User: A tyrosine on one of the target's helices sits among loops from both chains of an antibody Fv. The target is a YgiT-type zinc finger domain-containing protein from Kurthia.

Its sequence is: MICGTCACKKEKILTSKIYLTMNGELLVGDIPATFCECGIHVSYSVEMEIEDYINEKNNTVTGIVHLSYNEL

The starting Fv is: VH: EVQLVQSGAEVKKPGESLRISCKGSGYEFDLFHIEWVRQMPGKGLEWMGDIYPLLSKTNYSPSFQGHVTISADKSISTAYLQWSSLKASDTAMYYCAREDYENKNLFAYWGQGTLVTVSS VL: DIVMTQTPLSLPVTPGEPASISCKSSQSLYFGLLGKQALTWYLQKPGQSPQLLIYWASNRASGVPDRFSGSGSGTDFTLKISRVEAEDVGVYYCQNQKSRPFTFGQGTKLEIK

Computed backbone of the complex, before any changes:
Amino acid sequence: MICGTCACKKEKILTSKIYLTMNGELLVGDIPATFCECGIHVSYSVEMEIEDYINEKNNTVTGIVHLSYNEL
Amino acid sequence: EVQLVQSGAEVKKPGESLRISCKGSGYEFDLFHIEWVRQMPGKGLEWMGDIYPLLSKTNYSPSFQGHVTISADKSISTAYLQWSSLKASDTAMYYCAREDYENKNLFAYWGQGTLVTVSS
Amino acid sequence: DIVMTQTPLSLPVTPGEPASISCKSSQSLYFGLLGKQALTWYLQKPGQSPQLLIYWASNRASGVPDRFSGSGSGTDFTLKISRVEAEDVGVYYCQNQKSRPFTFGQGTKLEIK
Repeated sequence: MICGTCACKKEKILTSKIYLTMNGELLVGDIPATFCECGIHVSYSVEMEIEDYINEKNNTVTGIVHLSYNEL
Repeated sequence: EVQLVQSGAEVKKPGESLRISCKGSGYEFDLFHIEWVRQMPGKGLEWMGDIYPLLSKTNYSPSFQGHVTISADKSISTAYLQWSSLKASDTAMYYCAREDYENKNLFAYWGQGTLVTVSS
Repeated sequence: DIVMTQTPLSLPVTPGEPASISCKSSQSLYFGLLGKQALTWYLQKPGQSPQLLIYWASNRASGVPDRFSGSGSGTDFTLKISRVEAEDVGVYYCQNQKSRPFTFGQGTKLEIK
């Protein structure tokens, strides 16, 4: 698989990201992504599913909550 | 280059089963959602559902939940749309689509369409 | 479900005249993680698959002439064609890509009068 930006080989990886919510933080693990010299890329459809979860749960997340992407 | 090639046109009778396919090439198939869109004759576009092949995770439009099954076979880079019992109202053009690699659009690449005709 | 409402549904135009199509959504299409409006426009010419015109409300897709422009935010979006040409005939759709289901507008049929 070739990156459309840098023309380098892309690799499949799992990544983690922290998302700020109104009253806390959501650590999302097991996020499907690709990696190349341009960095880590998470697709729009994956980011959209995470945003939907954040919007749905924003006022109930306090402190740091850990969640797997597979649980969304 | 990214390509989505769909299976050929189908002529069926009510009550018959059918599975149509969408074969992806030129990209890492399992990392991108495949979207299914129906267009009834003379009508607009309707999103039916999608699949994330990596996880075999499906989402259905409420209008199609329980009426069709979306699946994929990662080993041959192919997504499927299937009916267990066709109705005349299933007569339509069916498109598959895939998101842009660069996050521009969820329906950046379209298959050529599969015409399904269901008549007595 | 986000309801997408297009107006007009039929748009007869004389070549060289401007055209404008409105698309209204029942909910905001703002996609916060990317800071963009998740509204997409397509043209479906007779007998063809839909083709991308505008993504993220205002970005022209590759190969789309600059006479096409998109604008809007939140729930109100507009597609404009500064000077309609004969090749622009077909059905224009807006689509919600903010959240599932990814609903389409009813379509606007542009035709030469």

How does the Fv meet that tyrosine?

Advisor: All structures and binding effects here are computed predictions, not measurements. The tyrosine, Tyr44, lies against H:Leu106, L:Phe31, L:Leu34 and L:Trp56. H: and L: mark the binder's heavy and light chains, each numbered sequentially, and unprefixed residues are the target's.

User: The first trial is L:Gln97→Leu, where glutamine hydrogen-bonds to Tyr44 through its backbone. Does the binder attach better?

Advisor: No, it is predicted to attach about as before, so the start remains the running best. Leucine keeps the bond, presumably because it needs no particular side chain.

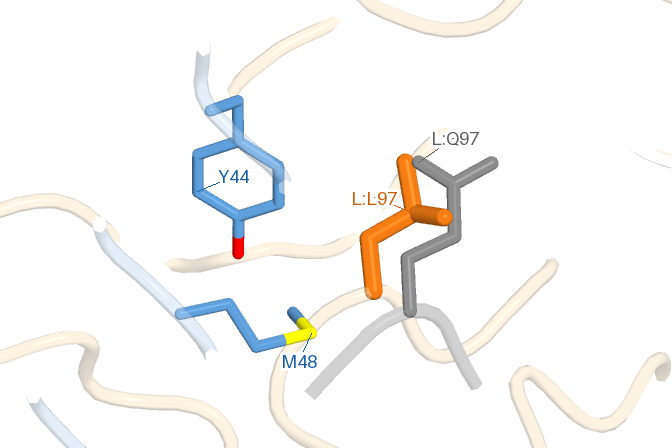
L:Gln97→Leu near Tyr44 and Met48, with the old side chain gray, the new one orange and target residues blue. Each close-up shows one of several predicted models, with close polar atoms joined by dashes; the discussion ignores those that don't recur across predictions.

User: H:Glu99 hydrogen-bonds to Ser43 and Ser45. Can the H:Glu99→Arg variant out-bind the running best?

Advisor: No, it falls short in the prediction and is dropped. No reliable pose emerges, but arginine may be too long for the space beside these serines.

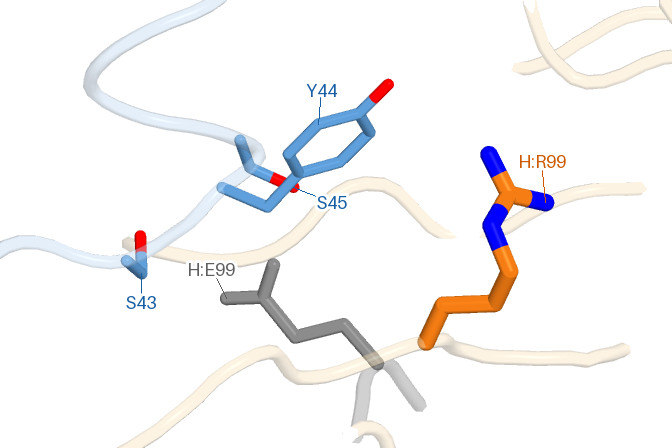
H:Glu99→Arg near Ser43, Tyr44 and Ser45.

User: H:Leu54 rests on Pro32, and L:Trp56 on Tyr44. What do H:Leu54→Arg and L:Trp56→Met do to binding?

Advisor: They greatly weaken predicted binding and are discarded. The pose is uncertain. A charge against proline or a lost aromatic ring against tyrosine could each be responsible.

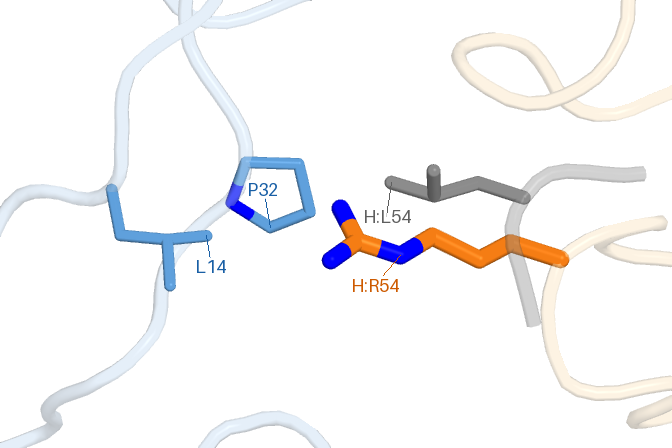
H:Leu54→Arg near Leu14 and Pro32.

User: H:His33 hydrogen-bonds to Ser45 and Glu49, H:Tyr101 to Lys10, and L:Trp56 lies against Tyr44. Are H:His33→Phe, H:Tyr101→Phe and L:Trp56→Gln a help, a hindrance or neither?

Advisor: A predicted hindrance, so none is kept. There is no trustworthy pose. The phenylalanines lack hydrogen-bonding side chains and glutamine lacks tryptophan's broad face, but the blame cannot be assigned.

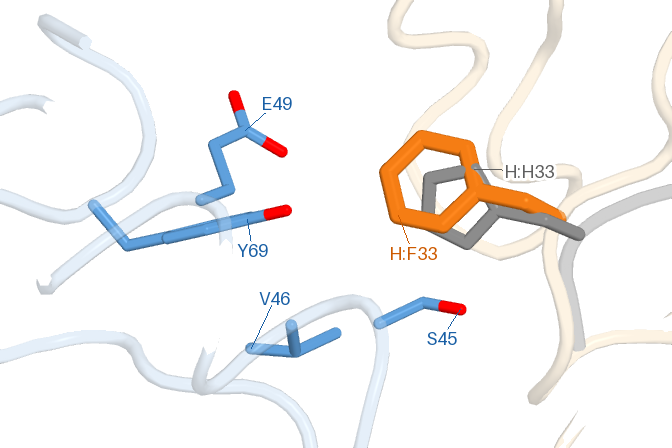
H:His33→Phe near Ser45, Val46, Glu49 and Tyr69.

User: L:Gly32 makes a backbone hydrogen bond to Glu51, while L:Lys98 only grazes the helix around Asp52. With L:Gly32→Lys and L:Lys98→Tyr, is binding better, worse or the same?

Advisor: Worse, as modelled, and both are dropped. Without a dependable pose, I can only suggest that the loop needs glycine's flexibility or that this acidic stretch prefers a positive charge at L:98.

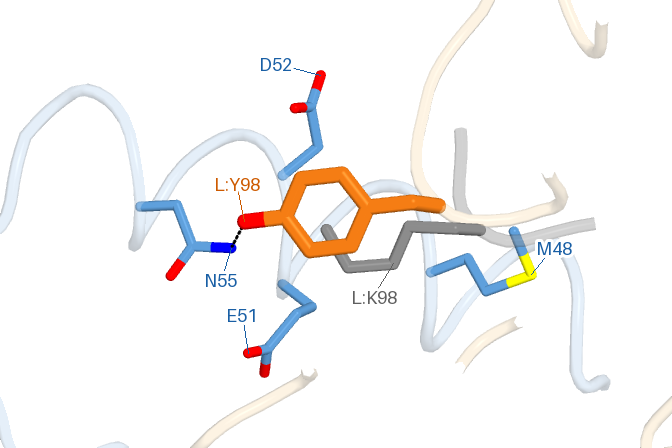
L:Lys98→Tyr near Met48, Glu51, Asp52 and Asn55.

User: L:Leu34 sits against Tyr44. How would L:Leu34→Tyr change engagement with the target?

Advisor: It greatly strengthens predicted engagement and becomes the running best. Tyrosine keeps the Tyr44 contact and also packs against Glu47 and hydrogen-bonds to it. A ring tipped with a hydroxyl probably suits this pairing of aromatic and acidic neighbors.

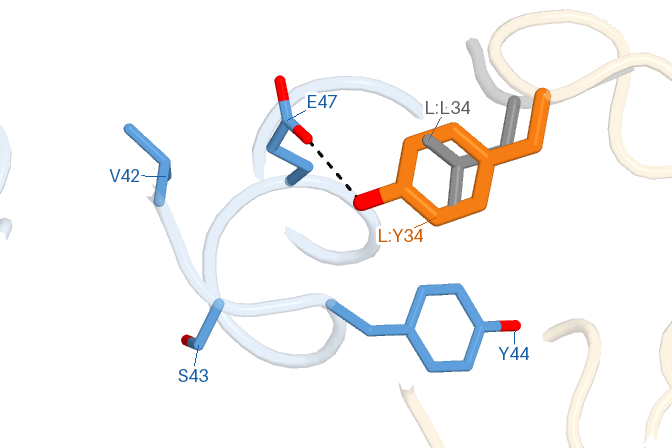
L:Leu34→Tyr near Val42, Ser43, Tyr44 and Glu47.

User: H:Leu31 now touches Met1 and Lys12, and L:Lys98 skims Tyr44, Met48 and Asp52. After H:Leu31→Trp and L:Lys98→Arg, does the binder attach better?

Advisor: Yes, it is predicted to attach better, and both carry forward. Tryptophan covers Lys12, Leu14 and Pro32 and hydrogen-bonds to the Ala33 backbone, while arginine remains peripheral. Broader coverage of these strands may explain the gain, though neither replacement is tested alone.

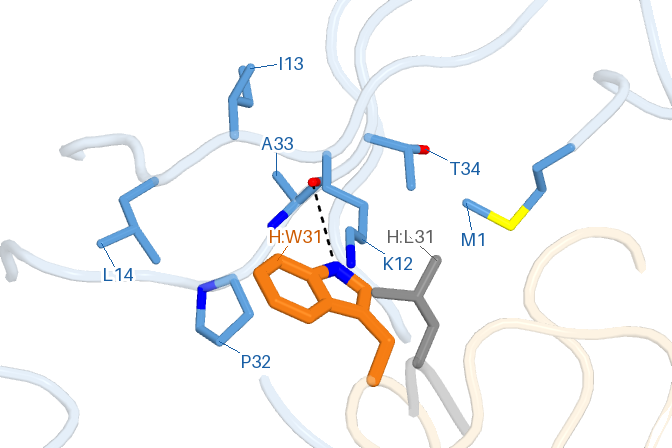
H:Leu31→Trp near Met1, Lys12, Leu14, Pro32 and Ala33.

User: H:Phe32 contacts Met1, and H:Asn105 has no lasting target contact. Can the variant with H:Phe32→Val and H:Asn105→Ile out-bind the running best?

Advisor: Yes, in the prediction it can, and it takes over. Neither new residue steadily touches the target, but H:Tyr101 gains hydrogen bonds to Thr34, and H:Glu99 to the Ser45 backbone. The effect may be indirect, through loop shape.

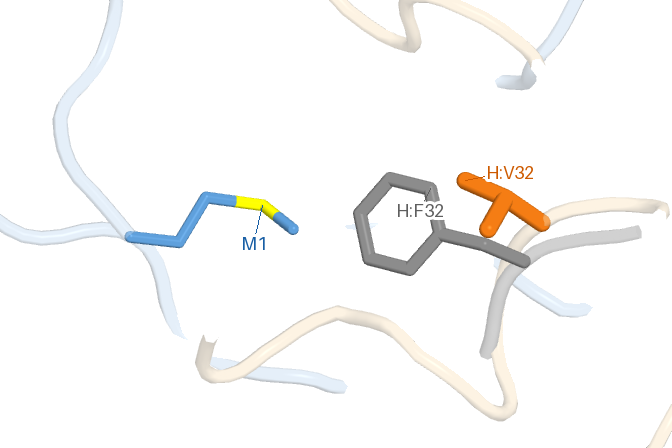
H:Phe32→Val near Met1.

User: H:Tyr101 lies against Thr34 and Ser43 and hydrogen-bonds to Thr34 and His41. L:Arg100 forms a salt bridge with Glu49. What do H:Tyr101→Thr and L:Arg100→Tyr do to binding?

Advisor: Nothing notable; predicted binding holds steady and the running best stays. Threonine retains only Ser43, while the new tyrosine packs against Met48 and Glu49 and hydrogen-bonds to the latter. Gains and losses may cancel, or neither position is very demanding.

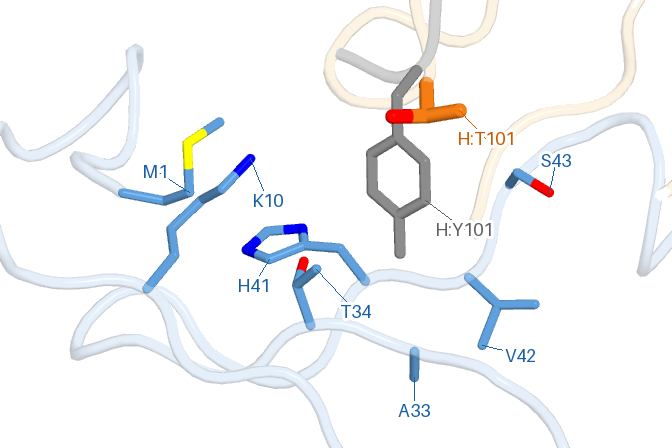
H:Tyr101→Thr near Thr34, His41 and Ser43.

User: H:Glu102 bonds to the Gly4 backbone and pairs with Lys10, while H:Leu106 touches Tyr44 and Ser45. What is the verdict on H:Glu102→Asp with H:Leu106→Pro?

Advisor: Neither help nor hindrance is predicted, so they are left behind. Aspartate preserves both interactions and adds contacts with Cys3 and Thr5, and proline still meets Tyr44. Retaining the charge and the nonpolar contact may be enough.

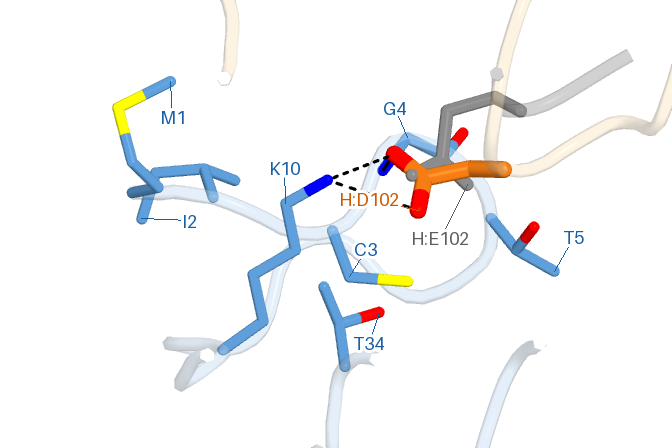
H:Glu102→Asp near Cys3, Gly4, Thr5 and Lys10.

User: H:Glu99 hydrogen-bonds to Ser45, and H:Tyr101 to Thr34 and His41. Is the variant with H:Glu99→Asp and H:Tyr101→His better, worse or the same?

Advisor: The same, as computed, so the running best stands. Aspartate still bonds to Ser45. Histidine keeps the His41 backbone bond and packs against Ala33, Thr34, His41 and Ser43. Similar chemistry apparently does a similar job.

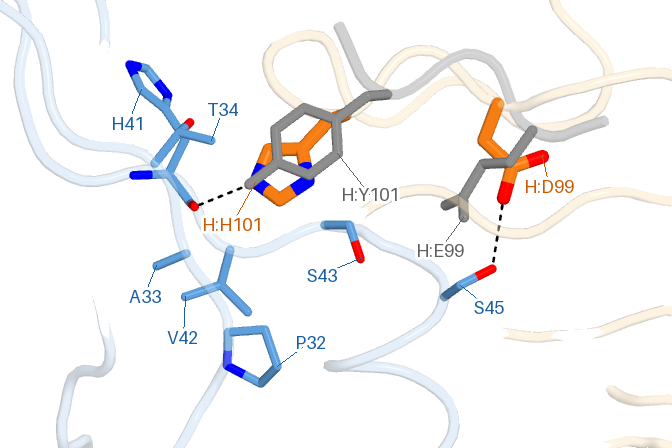
H:Tyr101→His and H:Glu99→Asp near Ala33, Thr34, His41, Ser43 and Ser45.

User: H:Asp30 forms a salt bridge with Lys12, H:Lys57 forms one with Glu49, and H:Glu99 bonds to Ser45. How would H:Asp30→Lys, H:Lys57→Arg and H:Glu99→Tyr change engagement?

Advisor: They sharply weaken predicted engagement and are discarded. Arginine keeps Glu49 and reaches Tyr69, Asn70 and Leu72, and tyrosine meets Ser43 and Tyr44, but the new lysine loses Lys12. Like charges may repel there, or bulk at H:99 may crowd its loop, since H:Tyr101 loses its Thr34 bonds. New contacts do not guarantee a gain.

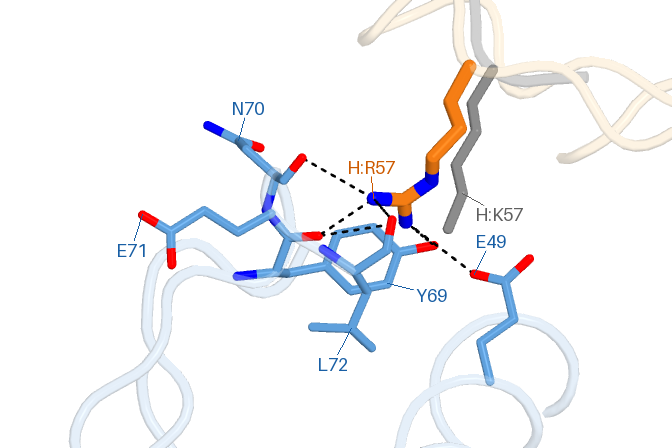
H:Lys57→Arg near Glu49, Tyr69, Asn70 and Leu72.

User: H:Trp31 covers Lys12 and Pro32 and bonds to the Ala33 backbone, and L:Arg100 pairs with Glu49. After H:Trp31→Phe and L:Arg100→Tyr, does the binder attach better?

Advisor: No, it is expected to attach about as before, and neither is kept. Phenylalanine loses the hydrogen bond but spans Lys12, Pro32, Ala33 and Thr34, while tyrosine again meets Met48 and Glu49. Aromatic coverage at H:31 may matter more than that bond.

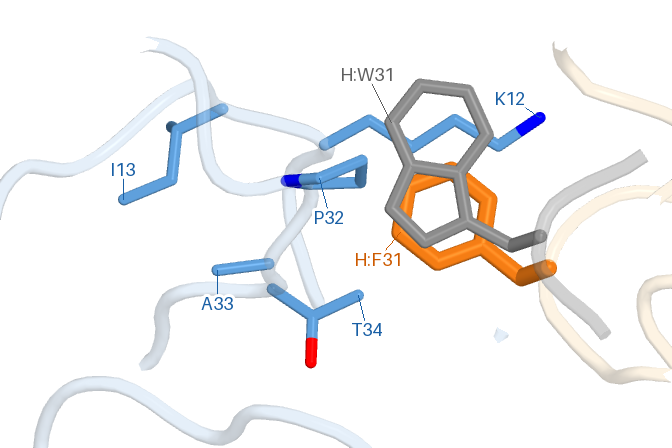
H:Trp31→Phe near Lys12, Pro32, Ala33 and Thr34.

User: H:Tyr27 touches Met1 and Lys12, H:Glu99 bonds to Ser45, and H:Asn103 makes no persistent contact. Can a variant with H:Tyr27→Asp, H:Glu99→Pro and H:Asn103→His out-bind the running best?

Advisor: Yes, it is predicted to, and becomes the new running best. Aspartate keeps Met1 and a backbone bond to Lys12, proline has no steady contact, and histidine brushes Gly4 and Thr5. H:Glu28 gains a salt bridge with Lys10. Extra negative charge near the lysines or a stiffer loop might help. Either way, the H:Glu99 hydrogen bonds appear dispensable.

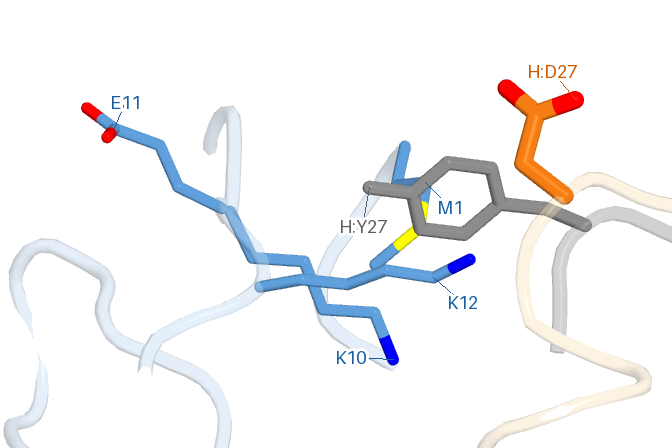
H:Tyr27→Asp near Met1, Lys10, Glu11 and Lys12.

User: L:Leu33 rests against Tyr19, Glu47 and Glu51. What does L:Leu33→Gly do to binding?

Advisor: Predicted binding barely moves, so leucine stays. Glycine gives up the packing and makes a backbone hydrogen bond to Glu51, suggesting that this side chain contributes little or that the bond compensates.

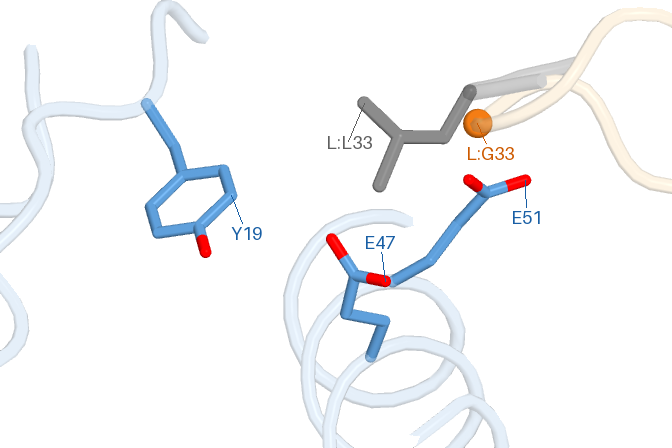
L:Leu33→Gly near Tyr19, Glu47 and Glu51.

User: H:Asp27 meets Met1 and Lys12. H:Glu102 lies along Cys3, Gly4, Thr5 and His41 and pairs with Lys10. H:Lys104 bonds to the Val42 backbone and touches Tyr44. Do H:Asp27→Gln, H:Glu102→Val and H:Lys104→Tyr help, hinder or do neither?

Advisor: They are a large predicted hindrance and are dropped. Glutamine keeps only the Lys12 backbone bond, valine scarcely reaches Thr5, and tyrosine stays on Tyr44 but bonds to His41 instead. Losing the acid at H:102 is a plausible cause, since aspartate is tolerated there, but it is not isolated.

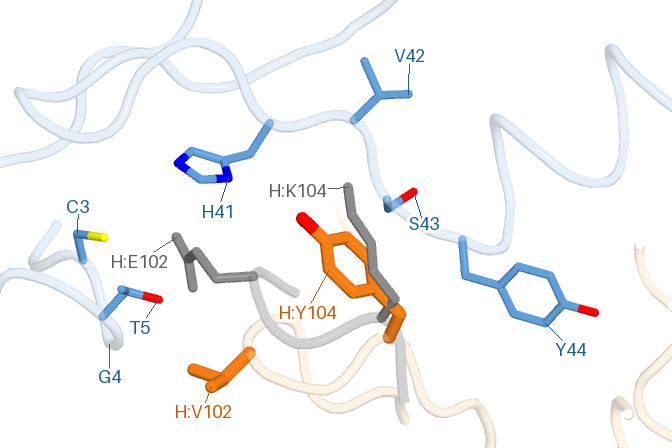
H:Glu102→Val and H:Lys104→Tyr near Cys3, Gly4, Thr5, His41, Val42 and Tyr44.

User: Which design is best overall?

Advisor: The one combining L:Leu34→Tyr, H:Leu31→Trp, L:Lys98→Arg, H:Phe32→Val, H:Asn105→Ile, H:Tyr27→Asp, H:Glu99→Pro and H:Asn103→His. It is predicted to bind far better than the start, with a confidently modelled interface.

Its sequence is: VH: EVQLVQSGAEVKKPGESLRISCKGSGDEFDWVHIEWVRQMPGKGLEWMGDIYPLLSKTNYSPSFQGHVTISADKSISTAYLQWSSLKASDTAMYYCARPDYEHKILFAYWGQGTLVTVSS VL: DIVMTQTPLSLPVTPGEPASISCKSSQSLYFGLYGKQALTWYLQKPGQSPQLLIYWASNRASGVPDRFSGSGSGTDFTLKISRVEAEDVGVYYCQNQRSRPFTFGQGTKLEIK

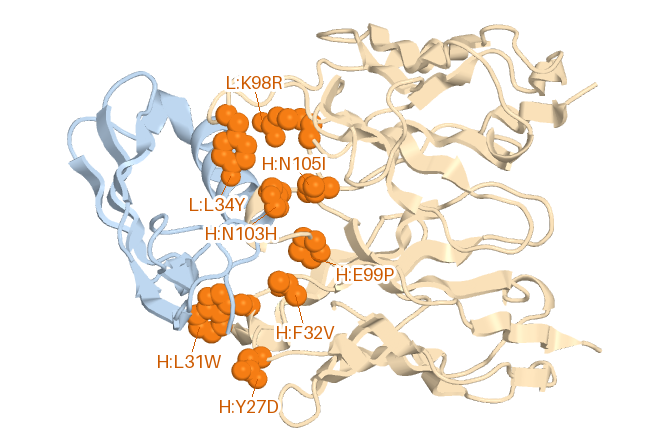
The final complex, with the target pale blue, the binder pale orange and side chains that differ from the start as orange spheres.

User: What does this target want from a binder?

Advisor: The predictions favor aromatic and nonpolar side chains around Tyr44, including L:Phe31, L:Trp56 and H:Leu106. The clearest evidence is for tyrosine at L:34, which also hydrogen-bonds to Glu47. They favor an aromatic residue at H:31 over Lys12, Pro32 and Ala33, with H:Tyr52 and H:Leu54 also covering Pro32.

Charges in the best design are complementary. The acids at H:28, H:30 and H:102 meet Lys10 and Lys12, while L:Arg98 and L:Arg100 meet Asp52 and Glu49, though tyrosine can serve at L:100. L:33, L:97 and H:101 appear tolerant.

The predictions argue against large side chains at H:99. More tentatively, because these replacements come in groups, they argue against removing the acids facing the lysines, placing a charge against Pro32, or giving up L:Trp56.